A minibinder against an ACT domain-containing protein

Our target is an ACT domain-containing protein from a Candidatus Lokiarchaeota archaeon, with this sequence: MSKDNSNILENFWENIYEIFERKPKRESVIKLLLQLGFSIKKIDIIDNKKEDSENKKPYKVKVYCGKVKIPTRSIADALDIDRRSVISAIEDIAEISELYKIFSNIKPAGLFLEGQNRSIIEITANSKESGIIAKVTELIADENISVRQILATDPDLDPNPKLIILTNREITGDIMAKILEVNGVETATFIKG

Our starting point is a 63-residue helical minibinder: MSWEELLRQLSRLYEDPEIAELLKEFLLRMAARDNGGKPSPEVERAADEFYEAVVRAHEAASQ

Computed backbone of the complex, before any changes:
């Protein structure tokens, strides 16, 4: 391996680092994209109506969660920064091919987390009992297991309300038995686990 | 959110190990900037675990 190649790669990453060195607003945009699973996409410009700009690019950069477009104003509001800062950050990312590969291939933050040693459980319960979610999540937390995601169906639309819980560690049969003892819980089933 | 916390959540967002490797290198350099020129051992381990998780998920999907 050549030391000349090592120097080229080191300079490349140093240049990327310097782009963000004095731009803390850009770092916050990057973290939000990664935290929420928002991707970016270059969209070719149909050159019909131009904003008057000498620095125009052949594309616009837009933000998506899956197929859903995320307005840059919404990102700016969430981060308490101006919208132009969000646009500049995603444009700078898109111009660097390695960063574009990273940020254009973000999968949406899934409703179900897949990974090794994680559980997905389904709980059915009497919708008239209050506090079932709190009691079930307390049981899981008491075992030092984090709940990563909870999906609850609408009891007004579903005659058999369901609670789907994704955890960071495997739920044991002993924990499931305790969940079944919670007043109002009717079933508890491993979907994955 | 710290770089370690972010890295713990990222494996689900990526399925291509080649892209995950690029992200790992990028985040390690950002964390090194914030930590006196070297990432902490905790961040390095989280980065390795992120990459290994993507590789394992990729292998499972290809079987």
């Amino acid at each position: 391996m050549s030391k000349d190649n090592s120097n080229i790669l080191e300079n490349f990453w140093e240049n990327i680092y310097e782009i963000f060195e004095r731009k803390p607003k850009r770092e916050s945009v990057i973290k939000l994209l990664l935290q929420l699973g928002f991707s970016i996409k270059k969209i070719d410009i149909i050159d019909n109506k131009k904003e008057d700009s000498e620095n125009k690019k052949p594309y616009k950069v837009k933000v998506y969660c899956g197929k859903v477009k995320i307005p840059t104003r919404s990102i700016a509001d969430a981060l308490d920064i101006d919208r132009r800062s969000v646009i500049s950050a995603i444009e700078d990312i898109a111009e660097i091919s390695e960063l574009y590969k990273i940020f254009s291939n973000i999968k949406p933050a899934g409703l179900f987390l897949e990974g090794q040693n994680r559980s997905i459980i389904e709980i059915t319960a009497n919708s008239k009992e209050s506090g079932i979610i709190a009691k079930v999540t307390e049981l899981i937390a008491d075992e030092n297991i984090s709940v990563r995601q909870i999906l609850a169906t609408d009891p007004d639309l579903d005659p058999n309300p369901k609670l789907i819980i994704l955890t960071n560690r495997e739920i044991t049969g002993d924990i499931m038995a305790k969940i079944l003892e919670v007043n109002g819980v009717e079933t508890a089933t491993f979907i994955k686990g | 959110m710290s770089w370690e916390e972010l890295l713990r959540q990222l494996s689900r967002l990526y399925e291509d190990p080649e892209i995950a490797e690029l992200l790992k290198e990028f985040l390690l350099r950002m964390a090194a900037r914030d930590n006196g020129g070297k990432p902490s051992p905790e961040v390095e381990r989280a980065a390795d675990e992120f990459y290994e998780a993507v590789v394992r998920a990729h292998e499972a999907a290809s079987q």

The site is a largely hydrophobic patch of target helices, including W13, F20, L34 and I102, bordered by charged E27 and a loop running from N105 to A109. The binder meets it with its first two helices and the loop between them. All the structures and binding outcomes here come from computation, not from experiment. We compare each variant with the parent sequence, meaning the best design so far.

Let's begin with F26N and R56Q. Introduced into the binder, they give a predicted affinity that is compromised. The binder's F26, on helix 2, nestles among target W13, I16, F20, I30, L99 and F103, while R56, on helix 3, has no lasting contact. The variant cannot be placed reliably. Putting a small polar amide in that greasy pocket is the likelier cause, though the edits aren't separated.

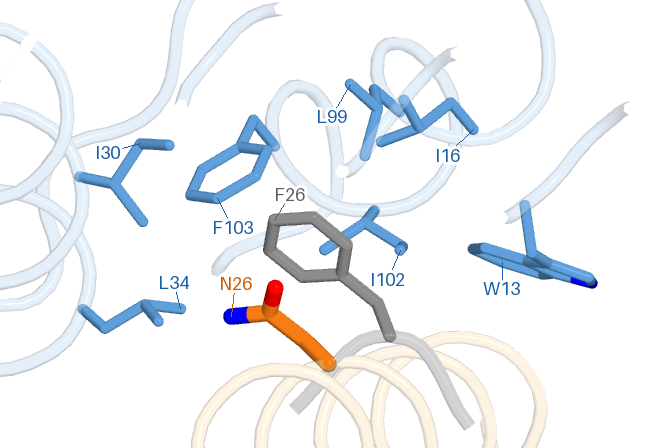
F26N laid onto the parent's pose near target W13, I16 and F103, with the old side chain gray, the new one orange and target residues blue. These views use one predicted model apiece and draw its polar contacts as dashes; the description keeps to bonds found in a majority of the models.

F26V with R33V leaves the binder's predicted hold on the target looser than the parent's. Valine is hydrophobic but reaches much less far than phenylalanine. It also can't replace the binder's R33, which forms a salt bridge with target E27 and a hydrogen bond to the backbone of F20. With no trustworthy pose, either loss could be responsible.

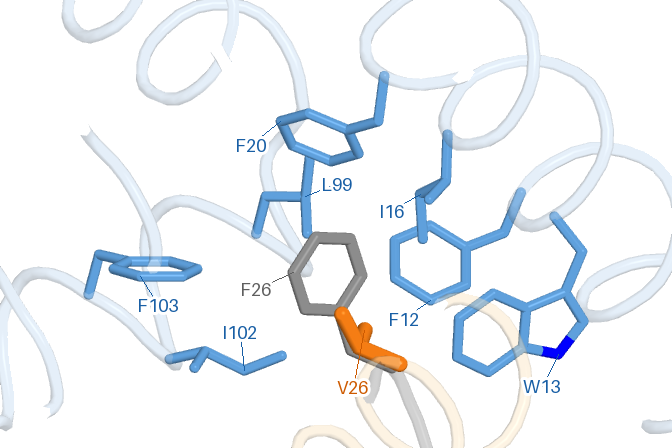
F26V among target W13, I16, F20 and F103.

Now take L13F and R33F. What they do, basically, is leave predicted binding about as it was. The binder's L13, on helix 1, touches target G37, I106 and A109 and makes a backbone hydrogen bond with K107; phenylalanine keeps only A109. At binder position 33, the ring trades the salt bridge for contact with target I16, Y17, F20 and E21, which may compensate. We keep the parent.

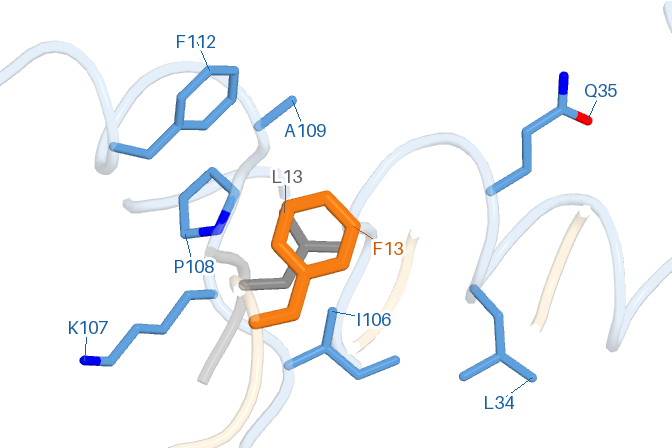
L13F beside target I106, K107 and A109.

For E25Q, R29N and D34Y together, predicted binding is lower. All three sit on the binder's helix 2, where E25 grazes target W13 and R29 lies against it. Replacing D34 removes a negative charge near target E27, which sounds helpful, yet no dependable pose emerges. Perhaps asparagine is too short to cover the tryptophan.

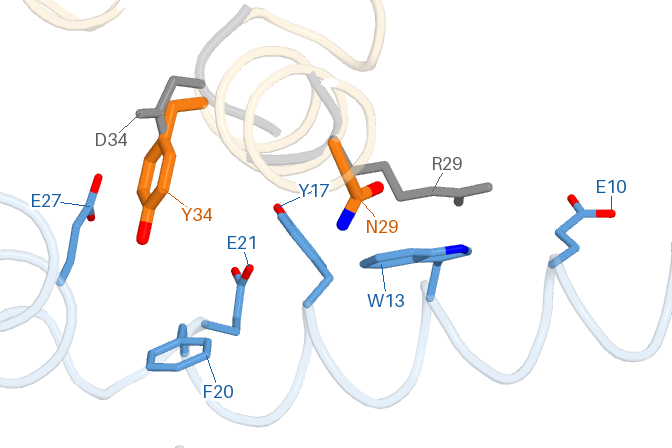
R29N and D34Y laid onto the parent's pose near target W13, Y17 and E27.

Bearing L13K and A57W, the binder is predicted to bind more strongly. Its K13 gives up the leucine's contacts, but W57, on helix 3, reaches target F190 and I191 and hydrogen-bonds to the F190 backbone, where alanine held nothing. The pose shifts: binder E18 gains a salt bridge to target K101 and binder W3 a hydrogen bond to E27, while binder L10, R12 and Y14 each lose an interaction. The tryptophan's added surface may help, but we can't divide the credit. Both edits enter the parent sequence.

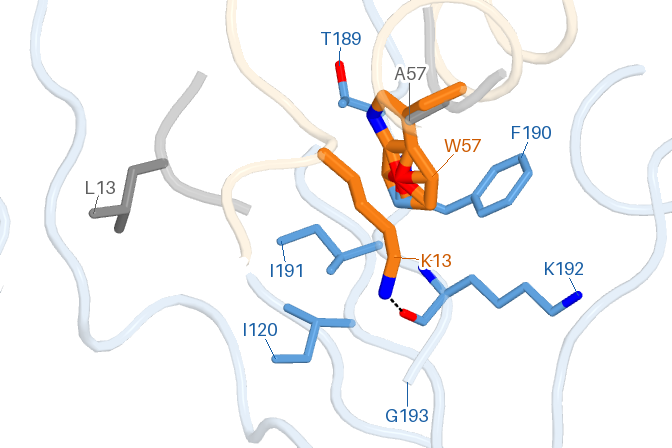
L13K and A57W, with the old binder laid onto the new pose and target F190 and I191 drawn.

Next come E15R and A61M, which give a predicted affinity that is severely compromised. The binder's loop residue E15 rests against target K107 and hydrogen-bonds to its backbone, while A61, on helix 3, has no regular partner. There's no reliable pose to inspect, but an arginine beside that lysine could bring repulsion.

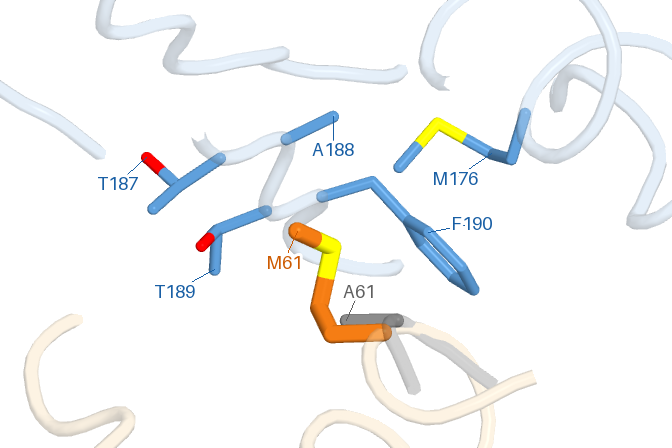
A61M laid onto the parent's pose near target T187, T189 and F190.

S11A with K13T leaves the modelled hold looser. Binder position 11 stays clear of the target either way, and T13 restores the backbone hydrogen bond with target K107. However, the pose moves, and the binder's W3 and E18 lose their bonds to target E27 and K101. One recovered bond apparently doesn't pay for that.

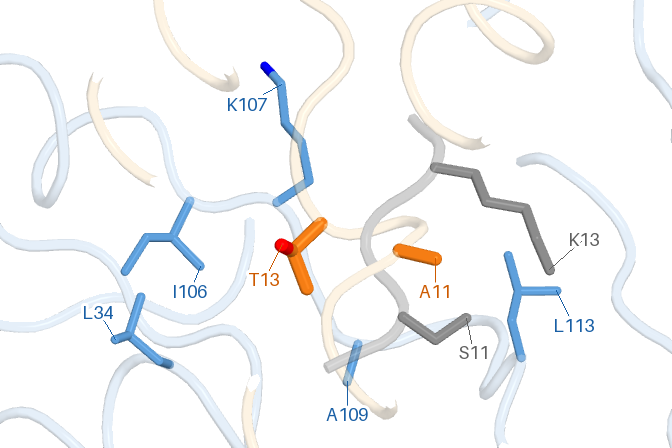
K13T and S11A, with the old binder laid onto the new pose, near target I106, K107 and A109.

What F26M, R29I and R33K do is sharply reduce predicted binding. In the parent, F26 fills its pocket, R29 covers target W13 and Y17 and pairs with E10, and R33 pairs with target E27. The variant has no convincing pose. Methionine lacks the flat ring, isoleucine the charge, and lysine the forked tip of arginine, so the damage may be cumulative.

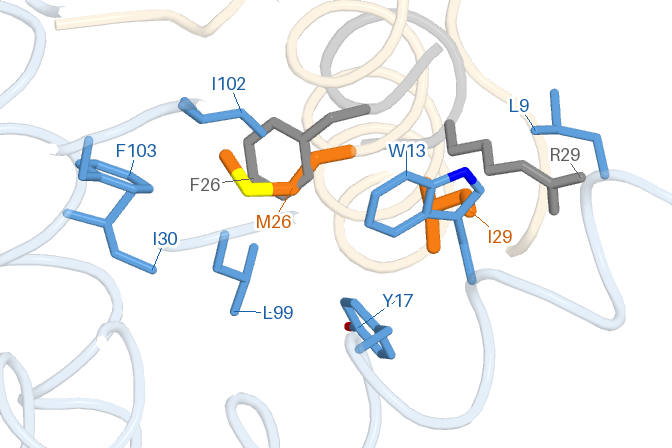
F26M and R29I near target W13, Y17 and F103.

For I19A with E25V, predicted binding is much lower. On helix 2, the binder's I19 leans on target K101 and N105, and E25 now lies against target W13. Both replacements are shorter and may leave gaps, though without a settled pose that is only an inference.

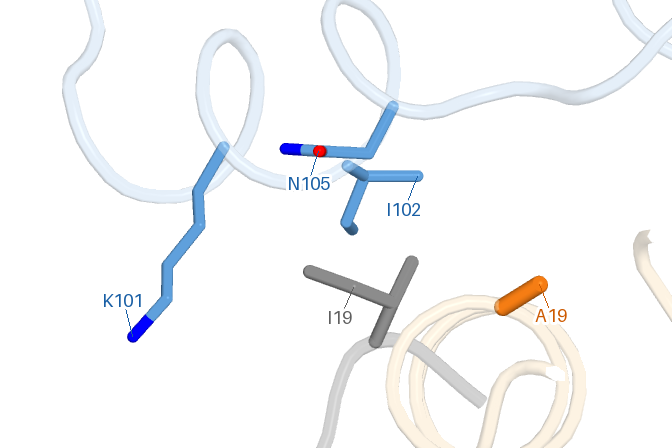
I19A laid onto the parent's pose beside target K101, I102 and N105.

Bearing S11G, E15P and E25K, the binder is expected to bind far less strongly. Its S11 has no contact to lose, but glycine tends to loosen a helix. Proline constrains the loop beside target K107 and lacks a backbone NH to donate, and lysine reverses the charge beside target W13. The variant can't be positioned with confidence, so all three remain suspects.

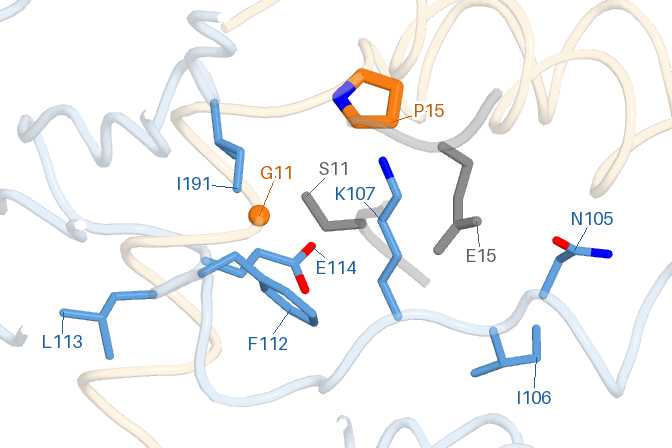
E15P and S11G laid onto the parent's pose near target N105, I106 and K107.

Now I19V and A53S give a predicted affinity that is improved. The binder's V19 keeps target N105 and lets go of K101, while position 53, on helix 3, has no steady contact before or after. The pose shifts, bringing binder L10 back to target L34 and binder K13 to target K107 and A109, although binder W3 loses its links to E27 and I30. Valine may allow this reseating while retaining bulk that alanine lacks, but neither edit is tested alone. We carry both forward.

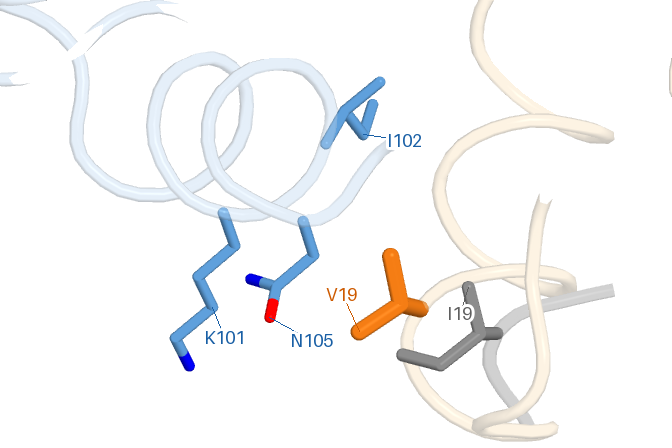
I19V beside target K101, I102 and N105.

R33Q with A60D leaves the predicted hold much looser. The binder's Q33 touches target E21 but cannot keep the salt bridge to E27. On helix 3, A60 sits against target L151, whereas D60 only brushes N168 and R169. As the pose shifts, binder W57 meets target R148 and binder K13 loses a hydrogen bond to the L34 backbone. Glutamine offers neither arginine's charge nor phenylalanine's broad face, and aspartate is a poor neighbor for leucine, so both may contribute.

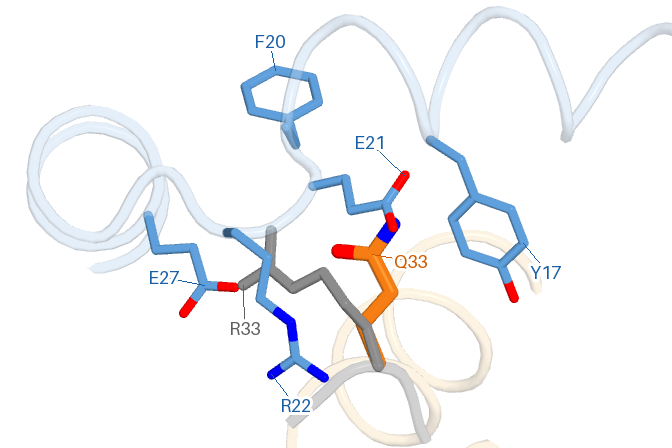
R33Q near target Y17, E21 and E27.

What R29P and S62R do is reduce predicted binding. The binder's P29 still touches target Y17, but loses arginine's contact with W13 and its backbone hydrogen bond to Y17. Near the binder's end, R62 loses serine's faint touch on target Q149. Binder E15, E25 and L27 gain contacts, but these may not offset a shorter side chain and a proline straining helix 2.

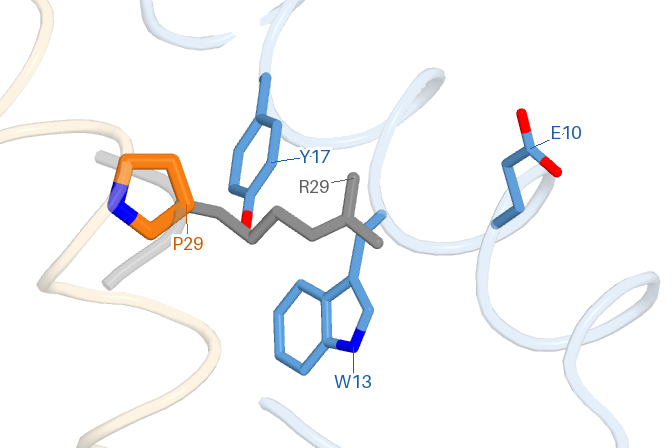
R29P near target E10, W13 and Y17.

For L10A, K38R and S62N, predicted binding is higher. The binder's A10, on helix 1, no longer reaches target L34, loop position 38 stays off the target, and N62 drops the faint contact with target Q149. The one gain is binder R29 against target I16, so the contacts don't really explain this result. All three edits join the parent sequence.

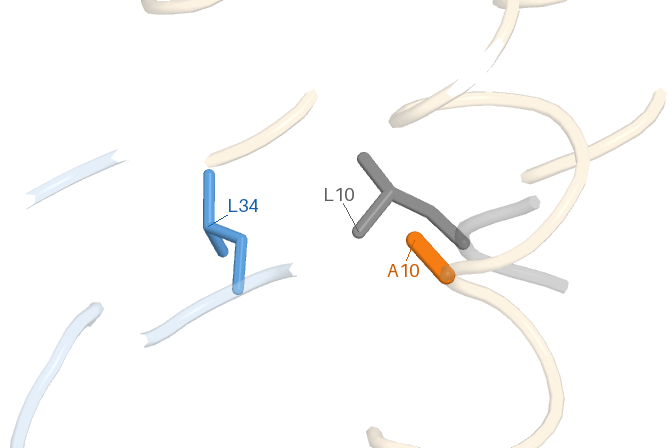
L10A beside target L34.

Bearing Y14L and E25W, the binder is predicted to bind much less strongly. Its loop residue Y14 lies across target I102, N105 and I106 and hydrogen-bonds to the I102 backbone; leucine keeps only N105. Binder W25 meets target L9 instead of W13. In the shifted pose, binder K13, V19 and L22 gain contacts, but F26 loses target I102 and R29 its bond to the W13 backbone. Losing the tyrosine's ring and hydroxyl plausibly hurts, as may the extra bulk at position 25.

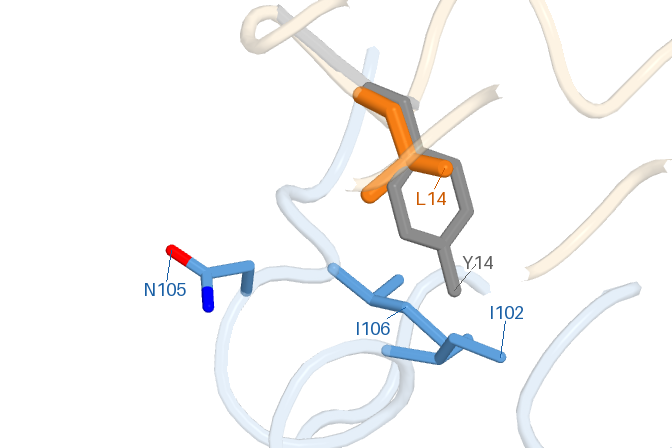
Y14L, with the old binder laid onto the new pose, beside target I102, N105 and I106.

So the best design carries L10A, L13K, I19V, K38R, A53S, A57W and S62N, and is predicted to bind far better than the start, with a confidently modelled interface. Here is its sequence: MSWEELLRQASRKYEDPEVAELLKEFLLRMAARDNGGRPSPEVERAADEFYESVVRWHEAANQ

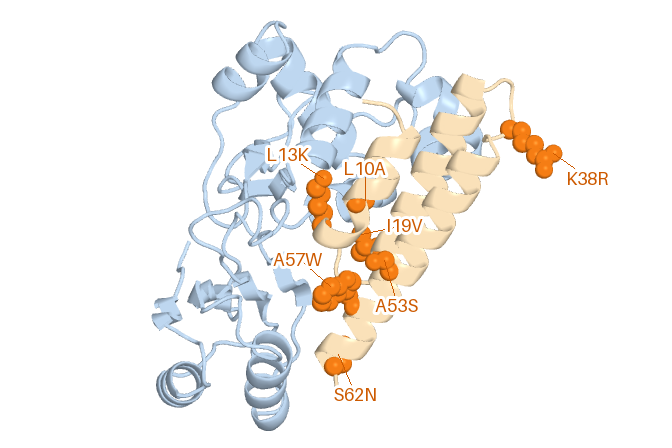
The final complex, with the target pale blue, the binder pale orange and the side chains that differ from the start as orange spheres.

What does this target want, then? Remembering that the edits always come in groups, the predictions favor an aromatic F26 in the pocket lined by target W13, F20 and F103, with the binder's hydrophobic L6, L22, L23 and M30 covering the surrounding patch. They favor Y14 bonding to the target's I102 backbone, a modest branched side chain at binder position 19, and K13, which ends up hydrogen-bonded to the backbone of target L34, Q35 and K107. Binder E15 belongs beside target K107, and E25 and the long R29 against target W13. At binder position 33, arginine pairs with target E27, though phenylalanine appears tolerable. W57 is retained but has no steady contact in the final model, so its role is uncertain.

The predictions argue against smaller or nonaromatic residues at binder positions 14 and 26, alanine at 19, proline at 15 or 29, a positive charge at 15, and replacing E25 or R29 with any of the residues tried.